# An antibody Fv against ABC-three component system middle component 7

The target is ABC-three component system middle component 7 from Streptococcaceae, possibly a single domain of it.

Target sequence: MKLPSKLISYNESIFPKALSIIELINNGTNKVIEVYIKSNMESTDFIDALCFLFAINKIQLNEDGVLKNVN

Starting heavy and light chains, each numbered sequentially: VH: EVQLQQSGAELVKPGASVKLSCTASGFSITDYNIHWVKQRPEQGLEWIGRISLKIRSIKYDPKFQGKATITADTSSNSAYLQLSSLTSEDTAVYYCSRMQYYDEDDYWGQGTLVTVSA VL: DIQMTQSPSSLSASLGGKVTITCKASQDIYNDLAWYQHKPGKGPRLLIHYASTLQPGIPSRFSGSGSGRDYSFSISNLEPEDIATYYCLQYYSPSTFGGGTKLEIK

Predicted starting complex, target first:
């Protein structure tokens, strides 16, 4: 989970990034590679958001690279 | 048809500020990132930064932190680049772009020449 | 930040020949690398993304390869329209152009 700190500006919240991923999954884009491509995020931002979503148990990833919105 | 239309050439004095515009047609700037790139003939291309309205994020190359300010106006479907405290090193062509790092085509504006002259 | 070292800064080659340009990143960038062509008076043109994937409509005589920190770009069967400056761009975090390579055809 990415928490705000003195080194991270308030404009770099993890929440809008995470919501963008959830929106893509809910709209039918669920292969992780396709979600990354359509998110139009730099890799480090995408990874941070994905890890945040895993940490709060909002998504799961199967063996075929398919993300699922859970809970 | 996707297009990015940039504002006209600027001739400005050292120490002043300038604000360049980039108007999108054929897509919404709420759905795609807009990037700004500086091009000087002898120094090549430099990435300045980008704005993502979708994820509410603006990023800059550290070289341009404090020099460049990127903003957007959804009502005019436009992005802007403001350059402050201009020096001769800011003389360049500035491009806006809808860069896609993957399978969609890039689209680039025509470029705006900024000339900083005393 | 991630620095990109592009070599050589300029090249001269014959029509029909082959050239290779390299970019080295200051850290691993996991194939988040694009190659651009830039001609005077025009905006840059994306040729290759993800180190080796050609954009639609780009001739197969353009190619890219590499991994980790070390990436290469090649043009085979050089044509007059290939006269341009070529740039790599890393987009792993956030984005950085290489210094560019001016290509001339003698």
């Amino acid at each position: 989970m990415k928490l705000p700190s003195k080194l991270i500006s308030y404009n770099e919240s993890i929440f809008p990034k995470a919501l963008s991923i959830i929106e893509l999954i809910n709209n039918g884009t669920n292969k992780v590679i396709e979600v990354y491509i359509k998110s139009n995020m730099e890799s480090t931002d995408f990874i941070d958001a994905l890890c945040f979503l895993f940490a709060i148990n909002k998504i799961q990833l199967n063996e075929d690279g398919v993300l699922k919105n859970v809970n | 048809e996707v297009q990015l239309q940039q504002s006209g050439a600027e001739l400005v004095k050292p120490g002043a500020s300038v604000k360049l515009s980039c108007t999108a047609s054929g897509f919404s700037i709420t759905d795609y990132n807009i990037h700004w790139v500086k091009q000087r003939p002898e120094q090549g291309l430099e990435w300045i930064g980008r704005i993502s309205l979708k994820i509410r994020s603006i990023k800059y190359d550290p070289k341009f932190q404090g020099k460049a300010t990127i903003t957007a106006d959804t009502s005019s479907n436009s992005a802007y680049l403001q350059l402050s405290s201009l020096t001769s090193e800011d003389t360049a062509v500035y491009y806006c772009s809808r860069m896609q790092y993957y399978d969609e085509d890039d689209y680039w504006g025509q470029g705006t020449l900024v000339t900083v002259s005393a | 930040d991630i620095q990109m070292t592009q070599s050589p800064s300029s090249l001269s080659a014959s029509l029909g020949g082959k050239v290779t340009i390299t970019c080295k990143a200051s850290q691993d960038i996991y194939n988040d690398l694009a190659w651009y062509q830039h001609k005077p008076g025009k905006g840059p043109r994306l040729l290759i993304h993800y180190a080796s994937t050609l954009q639609p409509g780009i001739p197969s005589r353009f190619s890219g390869s590499g991994s980790g920190r070390d990436y290469s770009f090649s043009i085979s069967n050089l044509e007059p329209e290939d006269i341009a400056t070529y740039y790599c761009l890393q987009y792993y975090s956030p984005s950085t152009f290489g210094g560019g390579t001016k290509l001339e055809i003698k």

All structures and binding changes here are computational predictions, not measurements.

## Heavy-chain loops H1 and H2

Q: The starting design is the incumbent, the best so far. How does heavy Asn33→Asp, in CDR-H1, compare?

A: It ranks lower and is dropped. The mutation trades an amide for a negative charge, but neither design can be placed reliably on the target, so contacts offer no explanation.

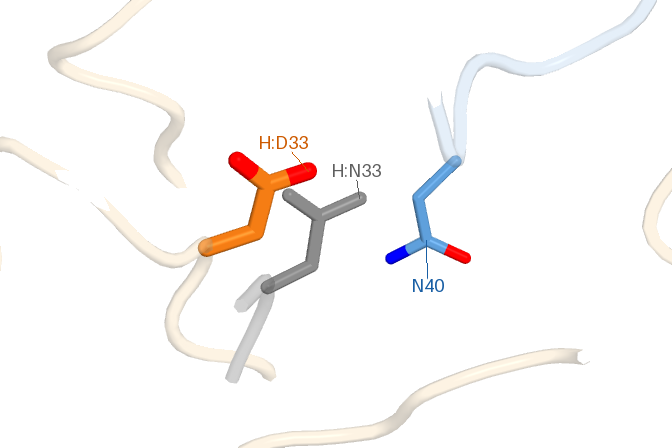
Heavy Asn33→Asp with target Asn40, showing the old side chain in gray, the new in orange and the target's residues in blue. Here and below, any dashes link polar atoms that lie close in one sampled model; some don't hold up in repeat predictions, and the text doesn't count them.

Q: What happens with heavy Arg56→Tyr, Ser57→Val and Lys59→Arg, all in CDR-H2?

A: The candidate scores below the incumbent and is set aside. Its binding geometry remains uncertain, and the three mutations cannot be judged separately.

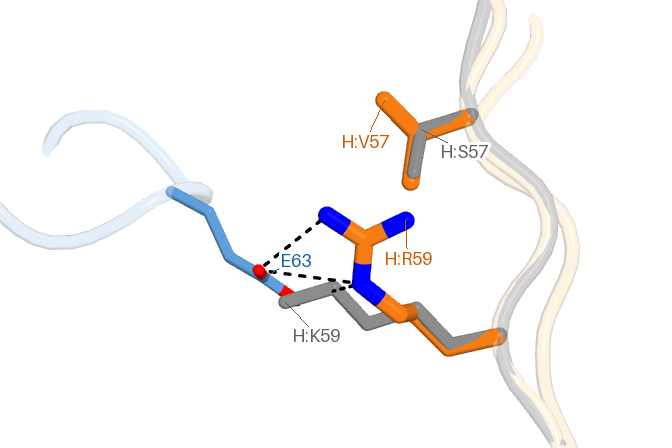
Heavy Lys59→Arg and Ser57→Val with target Glu63, the old binder overlaid on the new pose.

Q: How does heavy Asn33→Leu fare?

A: It ranks about level, so Asn33 stays. The asparagine had no dependable placement, whereas the nonpolar leucine rests against target Asn40. That contact brings no evident advantage.

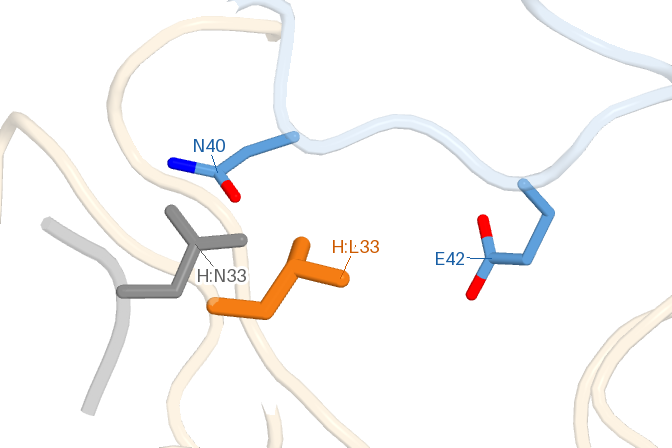
Heavy Asn33→Leu with target Asn40 and Glu42.

## Heavy-chain loops H3 and H2

Q: What does heavy Tyr102→Lys do in CDR-H3?

A: It is predicted to improve binding and becomes the incumbent. With tyrosine the pose was uncertain; lysine lies against target Ile37. Its flexible hydrocarbon stem may fit beside that nonpolar residue more easily than a rigid ring, while leaving the charged tip free for polar partners.

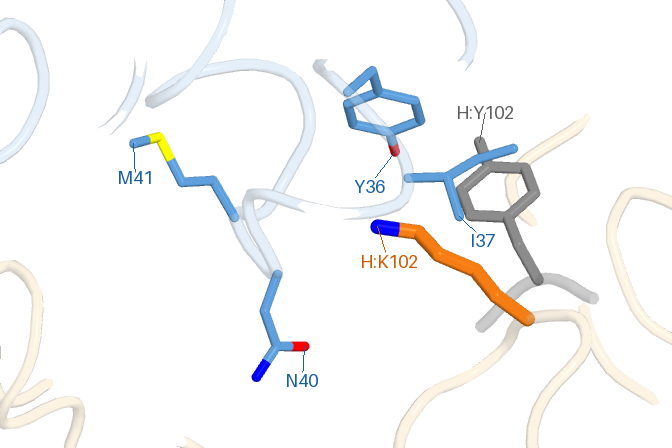
Heavy Tyr102→Lys with target Tyr36, Ile37, Asn40 and Met41.

Q: What is the effect of heavy Ile55→Asn in CDR-H2?

A: The mutation is predicted to stabilize the complex and is kept. Isoleucine leaned on target Lys17 and Met41. Asparagine retains the Met41 contact and hydrogen-bonds to target Ser20 and the Ser39 backbone, suggesting that this spot rewards a similarly sized but polar side chain.

Elsewhere, the backbones of heavy Asp31 and Ile58 gain hydrogen bonds to target Asn40 and Glu12 respectively, while heavy Gln100 loses its bond to Asn40.

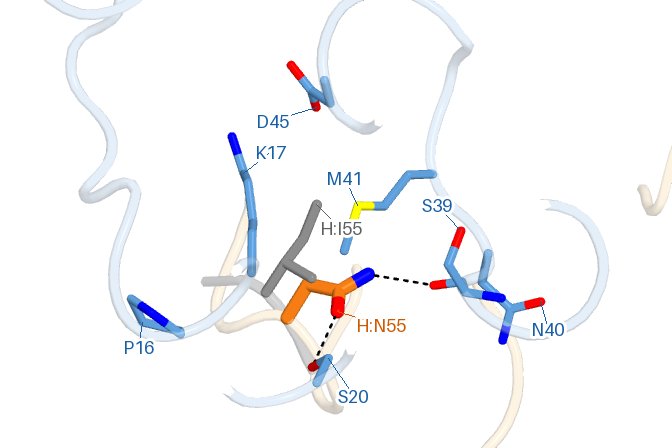
Heavy Ile55→Asn with target Lys17, Ser20, Ser39 and Met41.

## The heavy and light loops together

Q: How does a candidate combining heavy Lys54→Gln with light Asp32→Glu and Tyr92→Arg compare?

A: It scores far above the incumbent and replaces it. Heavy Lys54 hydrogen-bonded to the target's Lys38 backbone and, through its own backbone, to target Ser20. Glutamine keeps both bonds and adds others to the target's Ser39 backbone and Asn40, plausibly because an amide can both donate and accept. Heavy Lys102 also gains a bond to Asn40.

In CDR-L1, the longer Glu32 preserves aspartate's hydrogen bond to target Ser43 and reaches target Tyr36 too. In CDR-L3, Arg92 hydrogen-bonds to Ser43, where tyrosine only rested against target Ser43 and Thr44. The richer polar network probably explains the gain, though no single mutation can claim it.

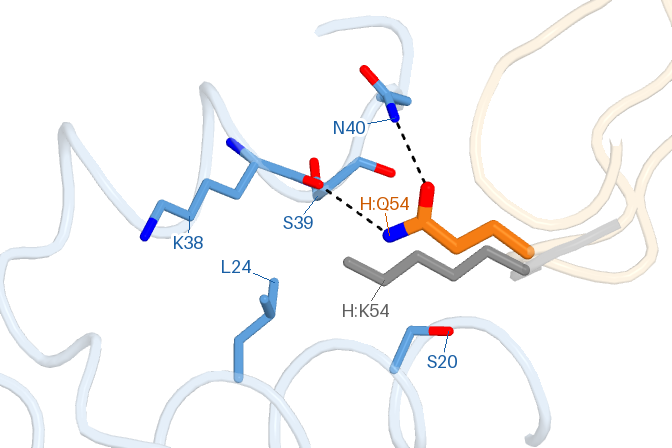
Heavy Lys54→Gln with target Ser20, Lys38, Ser39 and Asn40.

Q: What follows from heavy Arg56→Gln plus light Pro94→Ile?

A: The pair ranks higher, and both mutations carry forward. Glutamine sits against target Pro16, as arginine did. Light Pro94 grazed target Glu42, and isoleucine makes no lasting contact, but neighbouring light Ser93 now settles against target Thr44. Removing proline's backbone constraint may allow that shift, although the contacts do not reveal which mutation matters.

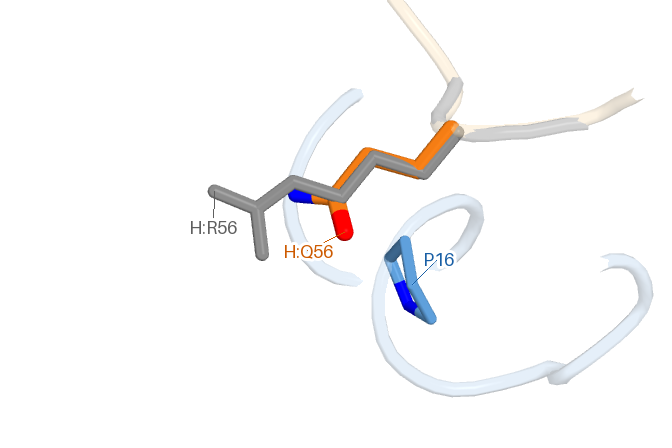
Heavy Arg56→Gln with target Pro16.

Q: What about heavy Gln54→Gly and Lys102→Trp with light Ser93→Tyr?

A: Together they are predicted to destabilize the complex severely, and the incumbent stands. The candidate no longer has a reliable pose. Glycine cannot supply Gln54's side-chain bonds around target residues 38–40. Tryptophan replaces a lysine that bonded to the target's Ile37 backbone and Asn40, and tyrosine adds bulk where serine met target Thr44. Any of these could contribute.

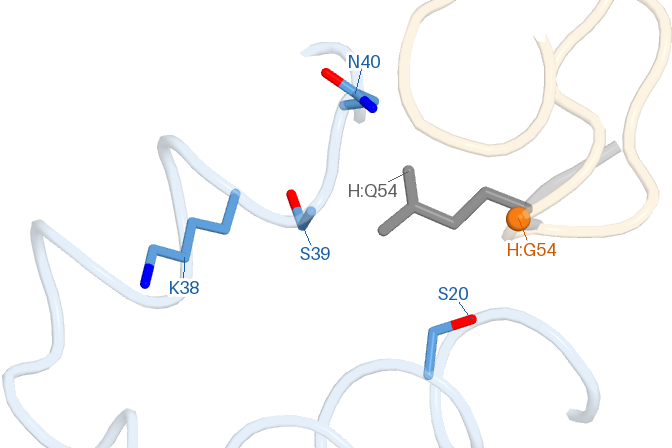
Heavy Gln54→Gly with target Ser20, Lys38, Ser39 and Asn40.

## CDR-H2 and the surrounding loops

Q: How does heavy Gln56→Ala compare?

A: Predicted binding is essentially unchanged, and glutamine stays. Alanine still touches target Pro16, so the amide appears dispensable for this contact.

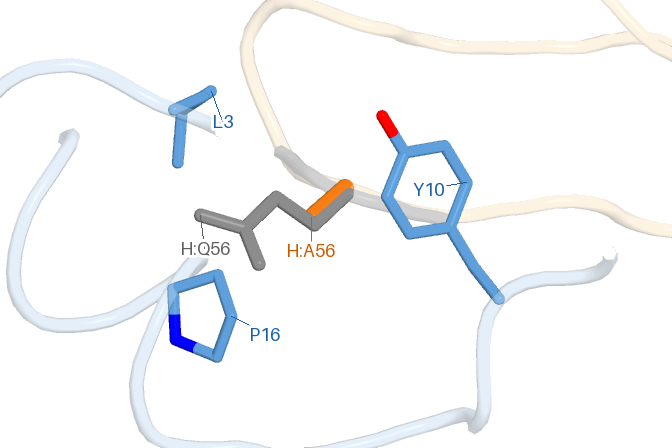
Heavy Gln56→Ala with target Leu3, Tyr10 and Pro16, the old binder overlaid on the new pose.

Q: What happens when heavy Ser57→Asn accompanies heavy Lys102→Tyr?

A: The candidate ranks far lower and is discarded. Ser57 hydrogen-bonded to target Glu12, whereas asparagine only brushes target Asn11, Lys17 and Asp45. Tyr102 lies against target Tyr36 and Ile37 and hydrogen-bonds to Tyr36, but lacks lysine's bonds to the Ile37 backbone and Asn40. The new aromatic contact apparently cannot offset the combined losses.

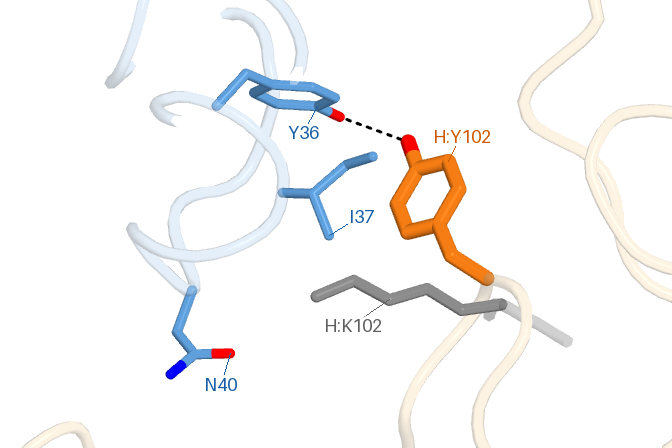
Heavy Lys102→Tyr with target Tyr36, Ile37 and Asn40.

Q: What does heavy Ile58→Leu change?

A: It scores about the same, so isoleucine remains. Both residues hydrogen-bond to target Glu12 through their backbone, which the swap leaves intact. Leucine also meets target Tyr10, without a clear benefit.

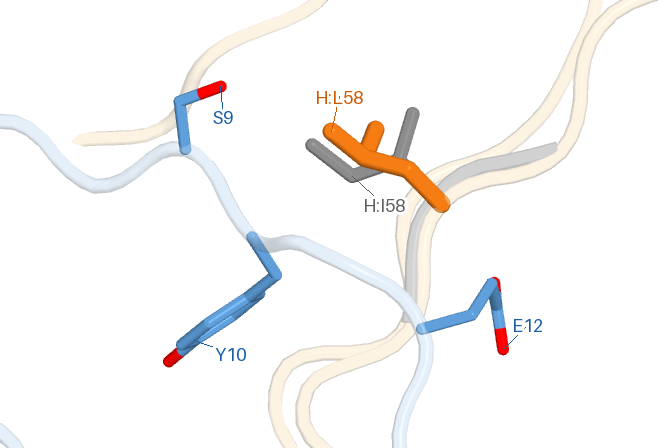
Heavy Ile58→Leu with target Ser9, Tyr10 and Glu12, the old binder overlaid on the new pose.

Q: How do heavy Gln100→Asp and light Ser93→Asp fare together?

A: They are predicted to impair binding and are not kept. Heavy position 100 only skims target Asn40 with either residue, while light Asp93 loosens serine's contact with target Thr44. Heavy Gln54 loses its bond to the target's Ser39 backbone, and heavy Lys102 its bond to Asn40. Added negative charge may be unwelcome near a surface bearing target Glu42 and Asp45, though neither aspartate is tested alone.

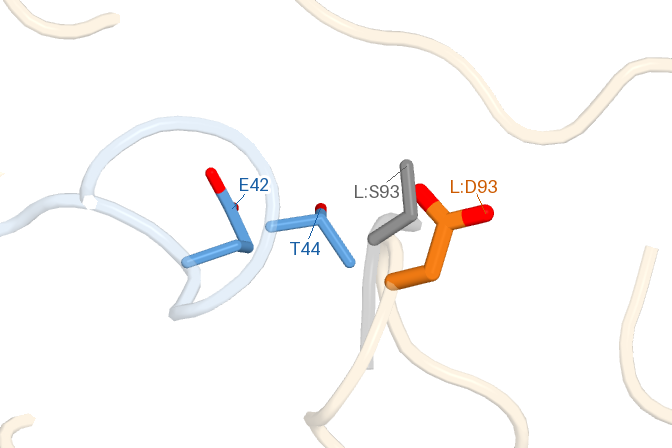
Light Ser93→Asp with target Glu42 and Thr44.

Q: Where does a candidate with heavy Tyr32→Asn, Ile58→Asn and Lys102→Val rank?

A: Far below the incumbent, which is retained. Heavy position 32 is marginal to target Asn40 before and after. Asn58 loses the backbone bond to target Glu12, hinting that even a backbone contact can depend on the side chain. The short, nonpolar Val102 scarcely reaches target Ile37 and forms neither of lysine's hydrogen bonds. The losses at 58 and 102 are the likelier causes.

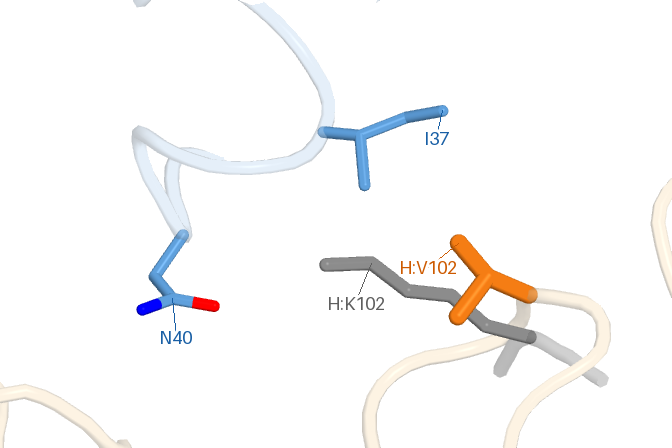
Heavy Lys102→Val with target Ile37 and Asn40.

Q: What is the result of heavy Ser57→Val with light Ser93→Gly?

A: The pair is predicted to impair binding sharply and is rejected. Valine has no hydroxyl to bond with target Glu12 and instead lies against target Pro16 and Lys17. Glycine keeps only faint contact with target Glu42 and Thr44.

The disturbance spreads: heavy Gln54 and Asn55 lose their bonds to target Ser20, Gln54 also loses the target's Ser39 backbone, and heavy Lys59 comes close to the like-charged target Lys17. Light Arg92 gains packing and a backbone-to-backbone bond with target Ser43, seemingly too little to compensate for a disrupted CDR-H2.

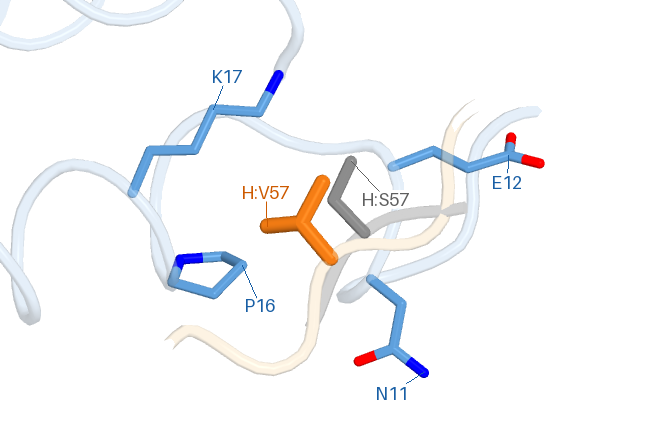
Heavy Ser57→Val with target Asn11, Glu12, Pro16 and Lys17.

Q: How does heavy Gln56→Leu with light Asn31→Gly compare?

A: There is no clear change in rank, and the incumbent holds. Leucine meets target Pro16 just as glutamine does, and light position 31 has no persistent target contact with either residue. Both positions seem tolerant.

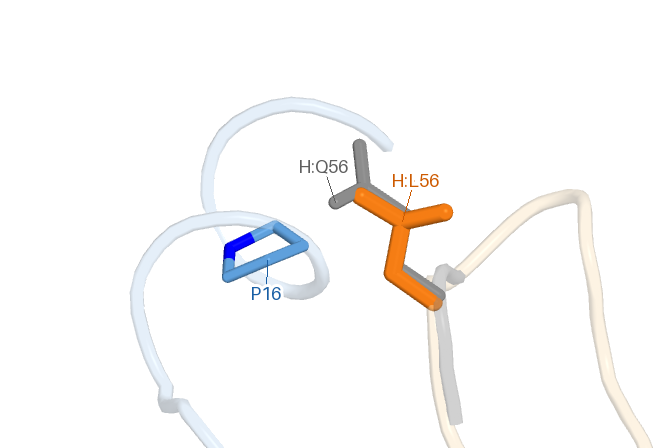
Heavy Gln56→Leu with target Pro16.

## The whole interface

The best design carries heavy Lys54→Gln, Ile55→Asn, Arg56→Gln and Tyr102→Lys, with light Asp32→Glu, Tyr92→Arg and Pro94→Ile. It ranks far higher than the start, and its interface is predicted with confidence.

Its sequences: VH: EVQLQQSGAELVKPGASVKLSCTASGFSITDYNIHWVKQRPEQGLEWIGRISLQNQSIKYDPKFQGKATITADTSSNSAYLQLSSLTSEDTAVYYCSRMQYKDEDDYWGQGTLVTVSA VL: DIQMTQSPSSLSASLGGKVTITCKASQDIYNELAWYQHKPGKGPRLLIHYASTLQPGIPSRFSGSGSGRDYSFSISNLEPEDIATYYCLQYRSISTFGGGTKLEIK

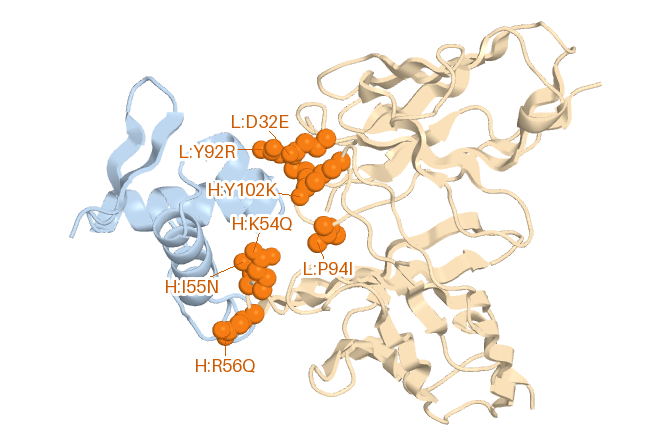
The final complex, with the target in pale blue, the binder in pale orange and side chains that differ from the start as orange spheres.

The predictions favor a largely polar grip on target residues 37–45, with CDR-H2 extending to target Glu12 and Ser20. Amides at heavy 54 and 55 bond to Ser20 and the target backbone around Ser39. Heavy 102 suits lysine, which lies along target Ile37 and bonds to its backbone and Asn40. Heavy Asp31, Asn33 and Gln54 also engage Asn40.

Heavy Arg50 and Lys59 supply positive charge for salt bridges to target Glu42 and Asp45. Target Glu12 is held by a small hydroxyl residue at heavy 57 and the backbone of heavy 58, where isoleucine or leucine serves. On the light chain, Glu32 and Arg92 hydrogen-bond to target Ser43, while Arg92 and the small Ser93 rest against target Thr44. Heavy 56 accepts glutamine, alanine or leucine.

The predictions disfavor aromatic residues or valine at heavy 102, replacing heavy Ser57 or light Ser93, removing the heavy Gln54 side chain, and adding aspartate at heavy 33 or 100. Most of these warnings come from combined mutations, so they are less certain than the individually tested preferences for heavy Asn55 over isoleucine and Lys102 over tyrosine.